User: How does this antibody Fv sit on its target, a putative bacterial MazF endoribonuclease?

Target: MAYESMRGALVTVAMQGDFGKPRPALVIQADQFSVHPSVTVLPVTSMLVTAPLLRVTIEPTPENGLQKPSQVMVDKVLTVKREKLGPPIGRIDMAVMVQVERCLAVFLGIAK

Starting design: VH: QVQLQESGPGLVKPSETLSLTCTVSGFPVNSSPLHWVRQAPGKGLEWLGVIEKNGKTKYNTPFTSRLTISVDTSKNQFSLKLSSVTAADTAVYYCARMRNFSIRHWGQGTLVTVSS VL: EIVLTQSPDFQSVTPKEKVTITCRASQSVSAYLHWYQQKPDQSPKLLIKHASNLMSGIPSRFSGSGSGTDFTLTINSLEAEDAATYYCQQEYSELLTFGQGTKLEIK

A model of the two together, with the target as the first chain:
Amino acid sequence: MAYESMRGALVTVAMQGDFGKPRPALVIQADQFSVHPSVTVLPVTSMLVTAPLLRVTIEPTPENGLQKPSQVMVDKVLTVKREKLGPPIGRIDMAVMVQVERCLAVFLGIAK
Amino acid sequence: QVQLQESGPGLVKPSETLSLTCTVSGFPVNSSPLHWVRQAPGKGLEWLGVIEKNGKTKYNTPFTSRLTISVDTSKNQFSLKLSSVTAADTAVYYCARMRNFSIRHWGQGTLVTVSS
Amino acid sequence: EIVLTQSPDFQSVTPKEKVTITCRASQSVSAYLHWYQQKPDQSPKLLIKHASNLMSGIPSRFSGSGSGTDFTLTINSLEAEDAATYYCQQEYSELLTFGQGTKLEIK
Repeated sequence: MAYESMRGALVTVAMQGDFGKPRPALVIQADQFSVHPSVTVLPVTSMLVTAPLLRVTIEPTPENGLQKPSQVMVDKVLTVKREKLGPPIGRIDMAVMVQVERCLAVFLGIAK
Repeated sequence: QVQLQESGPGLVKPSETLSLTCTVSGFPVNSSPLHWVRQAPGKGLEWLGVIEKNGKTKYNTPFTSRLTISVDTSKNQFSLKLSSVTAADTAVYYCARMRNFSIRHWGQGTLVTVSS
Repeated sequence: EIVLTQSPDFQSVTPKEKVTITCRASQSVSAYLHWYQQKPDQSPKLLIKHASNLMSGIPSRFSGSGSGTDFTLTINSLEAEDAATYYCQQEYSELLTFGQGTKLEIK
């Protein structure tokens, strides 16, 4: 994975509790930490709910690689070993990333 | 619509500099990593190098002393210069754009022949 | 440098048959391997990225598999329009490399 930023990429991750079924996740880790052995991500689910500060909805596009409407789970921050990541399937657009960042800052108590 | 188009002389004399320009449309030239790839007649694809969004370059090892890739944002173009050419540099030259973690968009290619 | 070795170099294939092309890397590239199709006198076209992700607009008869050092491109029920040269390419290293190519002909 050379020459493109990982922040804002959608990757597949093998997550505990789903017995190894890979799930999409959004990379939120800054690129300056790209050699760190762990990667911080937000899980992505196709189980849609109404939770405007905890969920950010993404429609499928050729650029993001999703096949159906999905939501970023802002309240489920995970750090996983880098070897548990699959290659990126796509990238979310800037507007969605800004929305995720705003929700995350509220959830983490950084923004007021 | 994304498009890339190579242009430049089709014939270059040995020991001279091969110079090509890629004109891009549908995206700003400084918004994606941009690559040069060549293909000698009847041969496979050979990666030459890349210019990243920030202007940083990386060149394939055999070309580090002869290759320069540069960008002109005002013309929405990027360029290749390969110095001290020989017949071994005869090839079709492609410019290409990396998007979504892969080389996605290719120019149609231009043949450059190195001959006296 | 990561060397990609494809097999076979050349194959003549009957329409509707299954075709398998392999790519072996000299060291692990994880899943950072892509497949391109190049028809005569045309630019390469990205078919599959990251070993198995089929690009939009590519027929479902194309599929890819593998991880690490061994990768396979499969064409189920070959069509006449699939006559082309196929290249694997790795993006694990900053020094990108291509396989030597596999030429498919129909008949």

Reply: The structures and binding effects described here are all computed, not measured. H: and L: mark the binder's heavy and light chains, target residues have no prefix, and numbering is sequential along each chain.

The Fv mainly meets loops. Target Y3 lies against H:P33, H:V50, H:E52, H:K58 and L:E94. CDR-H3 reaches E4, A9, E63 and P88, while the light chain also covers M1, P87 and P88. This design is the first template, and any candidate that improves on the template replaces it.

User: What does H:F101Q + L:E91V do?

Reply: H:F101 contacts E4, A9 and P88, and its backbone hydrogen-bonds to E4. L:E91 touches M1 and shares a backbone hydrogen bond with it. Predicted affinity falls. The candidate cannot be placed reliably, and neither swap can be blamed alone.

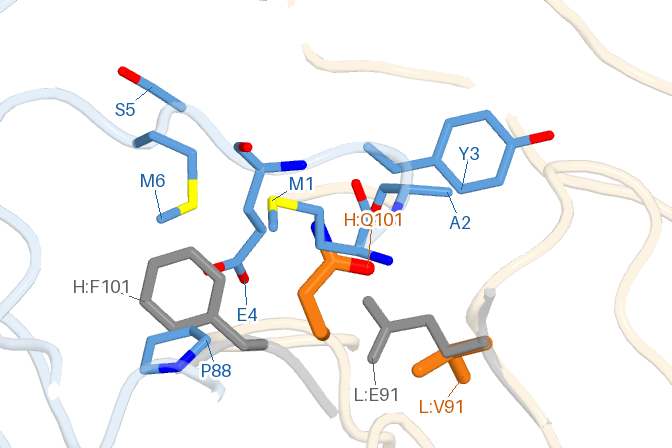
H:F101Q + L:E91V overlaid on the template's pose near M1, E4 and P88, with old side chains gray, new ones orange and target residues blue. The close-ups each come from a single predicted structure, whose polar contacts are dashed; the text goes by what most predictions agree on, which may be fewer bonds.

User: And H:F101L by itself?

Reply: This replaces the same ring between E4, A9 and P88. Predicted affinity falls sharply, again without a dependable pose. Leucine is still hydrophobic, so the ring's size or flat shape probably matters.

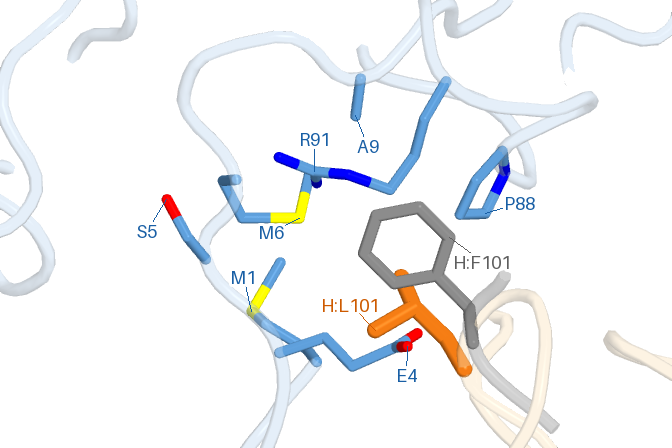
H:F101L among E4, A9, P88 and R91.

User: What about H:E52M + H:K58W?

Reply: Both original residues, in CDR-H2, rest against Y3. The pair brings a large fall in predicted affinity. The binding geometry is uncertain, so contacts cannot show which swap is responsible.

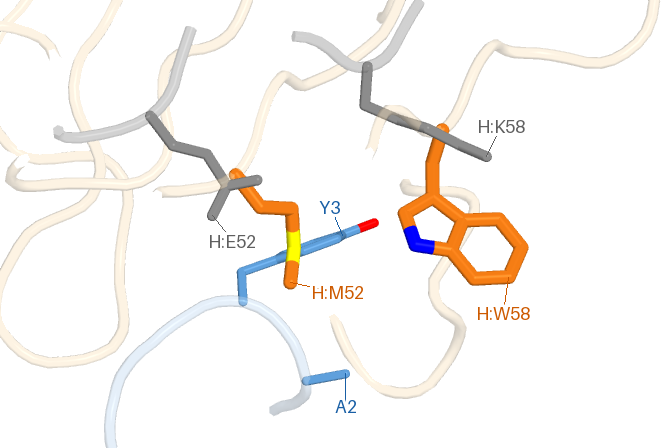
H:E52M + H:K58W beside A2 and Y3.

User: How does H:E52L fare?

Reply: The glutamate's only partner is Y3. Predicted affinity is about unchanged, so the template stays. Leucine keeps the contact, and H:M98 now reaches Y3 too. The negative charge appears dispensable.

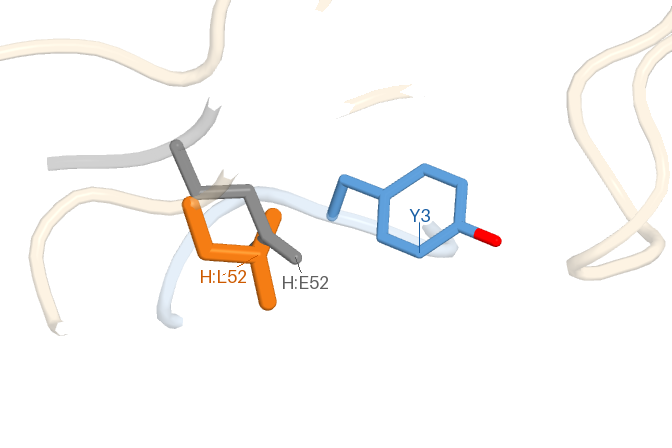
H:E52L next to Y3.

User: And H:K58L?

Reply: The lysine lies along Y3. With leucine, predicted affinity falls steeply, and no trustworthy pose emerges. A shorter, branched side chain may fit the tyrosine ring poorly.

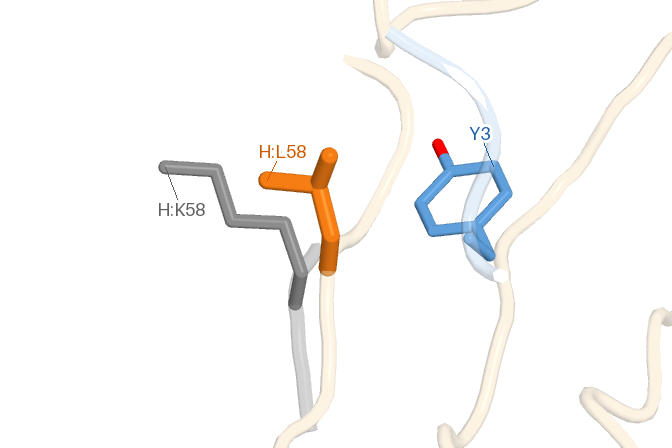
H:K58L next to Y3.

User: What happens with L:S30R?

Reply: This CDR-L1 serine has no lasting contact with the target. Predicted affinity rises, and the candidate becomes the template. Arginine hydrogen-bonds to the backbone of target L85, probably because it spans a gap that serine cannot. The gain comes even though H:N100 loses its packing against E63 and L:E91 its backbone bond with M1.

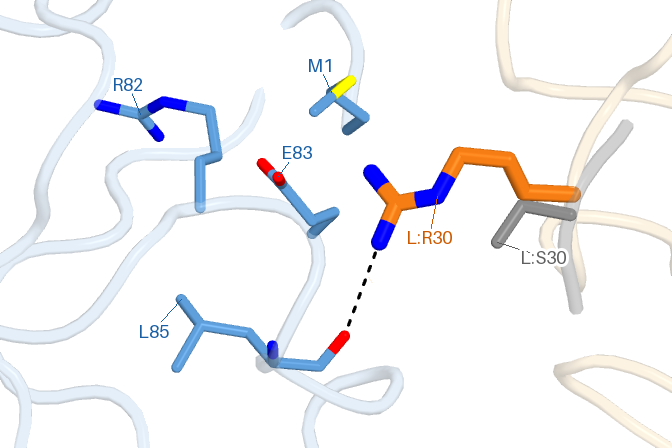
L:S30R near target R82, E83 and L85.

User: What does H:R99K + L:E94K do on that template?

Reply: H:R99 in CDR-H3 forms a salt bridge with E63. L:E94 in CDR-L3 touches Y3 and hydrogen-bonds to it through its own backbone. Together the swaps make predicted affinity rise, and both carry forward. H:K99 gives up the bridge and only grazes E4, while L:K94 keeps the Y3 contacts. These contacts do not explain the gain, and neither swap can be credited alone.

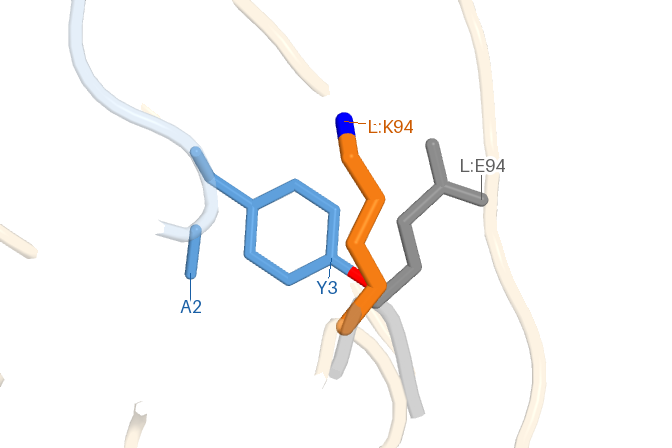
L:E94K beside A2 and Y3.

User: What if serine returns, with L:R30S?

Reply: In this template, the arginine hydrogen-bonds to the target backbone at E83 and L85. Predicted affinity falls, so L:R30 stays. Serine again finds no stable partner, which supports the idea that reach matters here.

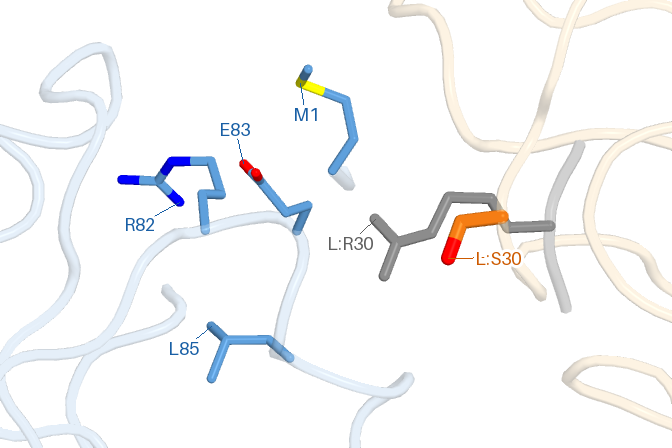
L:R30S near target R82, E83 and L85.

User: How about H:K58H?

Reply: The lysine is still against Y3. Predicted affinity holds roughly level, and the template keeps lysine. Histidine also contacts Y3, so a flat ring may offer a surface that leucine does not.

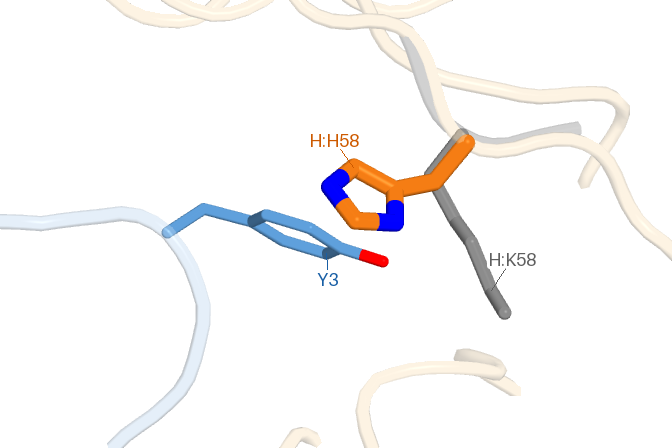
H:K58H next to Y3.

User: And H:K99Y?

Reply: H:K99 makes only glancing contact with E4. There is a rise in predicted affinity, and tyrosine joins the template. It merely brushes E4 and E63, so the contacts give no clear reason. It might help shape CDR-H3, but that is conjecture.

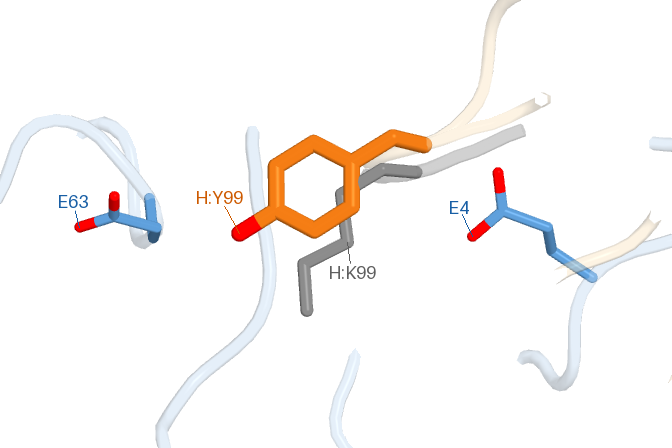
H:K99Y near E4 and E63.

User: What does L:R30W do?

Reply: The arginine now leans on E83 as well as bonding to the target backbone at E83 and L85. Predicted affinity falls a long way. Tryptophan makes no persistent contact, suggesting that rigid bulk cannot replace a flexible chain with a positive tip.

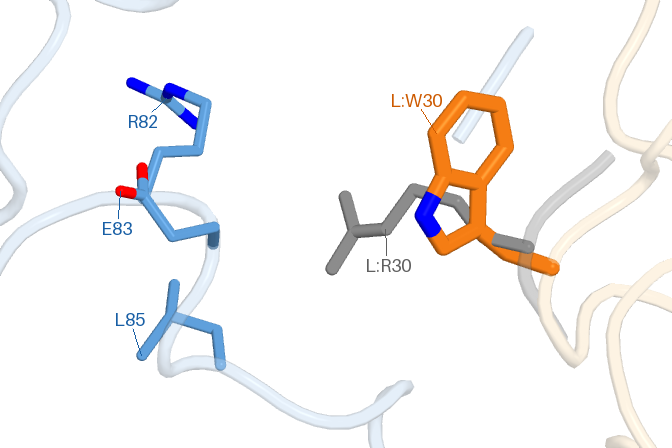
L:R30W near target R82, E83 and L85.

User: What about H:V50F?

Reply: This CDR-H2 valine sits against Y3. The swap makes predicted affinity fall sharply. Phenylalanine touches Y3, but H:E52 and H:K58 no longer do, and L:R30 stops leaning on E83. New contacts elsewhere, with G90, A2 and M1, do not compensate. The larger ring probably crowds Y3 out of its niche.

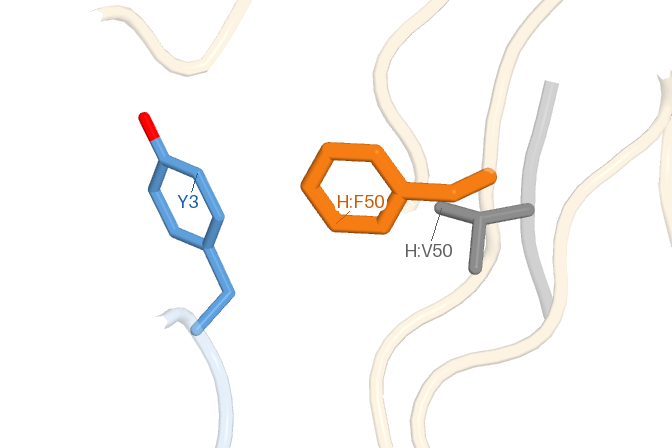
H:V50F next to Y3.

User: How does L:R30K compare?

Reply: It replaces the arginine that engages target E83 and L85. Predicted affinity hardly moves, and the template is unchanged. Lysine only skims E83, so arginine's backbone hydrogen bonds seem not to be essential. A long, positive side chain near acidic E83 better explains why arginine and lysine outperform serine and tryptophan.

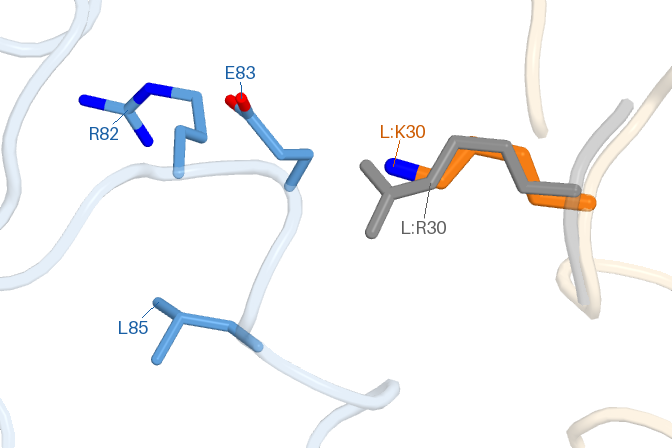
L:R30K near target R82, E83 and L85.

User: And H:F101N?

Reply: In the current template, the phenylalanine contacts G90 and R91 as well as E4, A9 and P88. Predicted affinity falls heavily. Asparagine keeps the backbone bond to E4 and still touches E4 and P88, but loses A9, G90 and R91. L:R30 also lets go of E83 and L:H50 loses its packing against P88, although L:E91 gains contacts with M1 and A2. A small polar side chain probably leaves this patch underfilled.

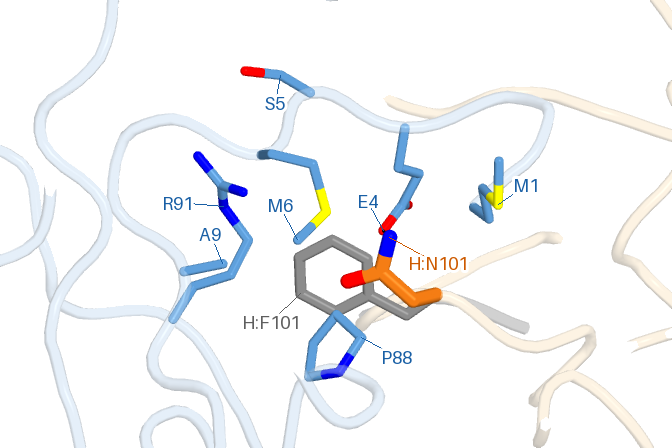
H:F101N among E4, A9, P88 and R91.

User: What does H:K58F give?

Reply: This again changes the lysine alongside Y3. Predicted affinity stays about the same, so lysine remains. Phenylalanine preserves the Y3 contact, suggesting that fit against the tyrosine matters more than charge.

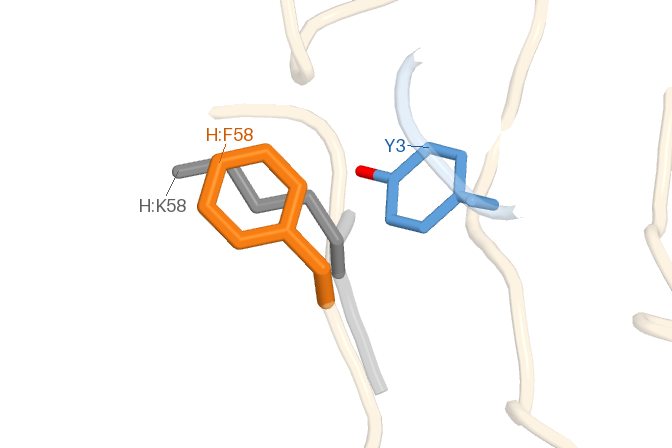
H:K58F next to Y3.

User: Which design ranks highest overall?

Reply: The template carrying H:R99Y + L:S30R + L:E94K does. Its predicted affinity is far above the start's, and its interface is modelled with moderate confidence.

Final design: VH: QVQLQESGPGLVKPSETLSLTCTVSGFPVNSSPLHWVRQAPGKGLEWLGVIEKNGKTKYNTPFTSRLTISVDTSKNQFSLKLSSVTAADTAVYYCARMYNFSIRHWGQGTLVTVSS VL: EIVLTQSPDFQSVTPKEKVTITCRASQSVRAYLHWYQQKPDQSPKLLIKHASNLMSGIPSRFSGSGSGTDFTLTINSLEAEDAATYYCQQEYSKLLTFGQGTKLEIK

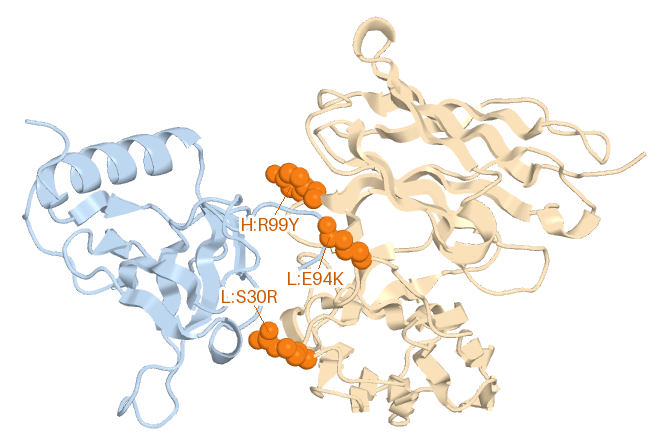
The whole final complex, with the target pale blue, the binder pale orange and the side chains that differ from the start as orange spheres.

User: What does this target want from a binder?

Reply: The predictions favor a close fit around Y3 and phenylalanine at H:101, spanning E4, A9, P88, G90 and R91. Beside Y3, they favor compact valine at H:50 and lysine, histidine or phenylalanine at H:58, while H:52 accepts glutamate or leucine. Near E83, L:30 does best with long, positive arginine or lysine. Tyrosine is preferred to lysine at H:99, where a salt bridge appears unnecessary, and lysine at L:94 is supported only as part of a pair.

The choices to avoid, on these predictions, are leucine or a small polar residue at H:101, a bulky ring at H:50, leucine at H:58, and serine or tryptophan at L:30.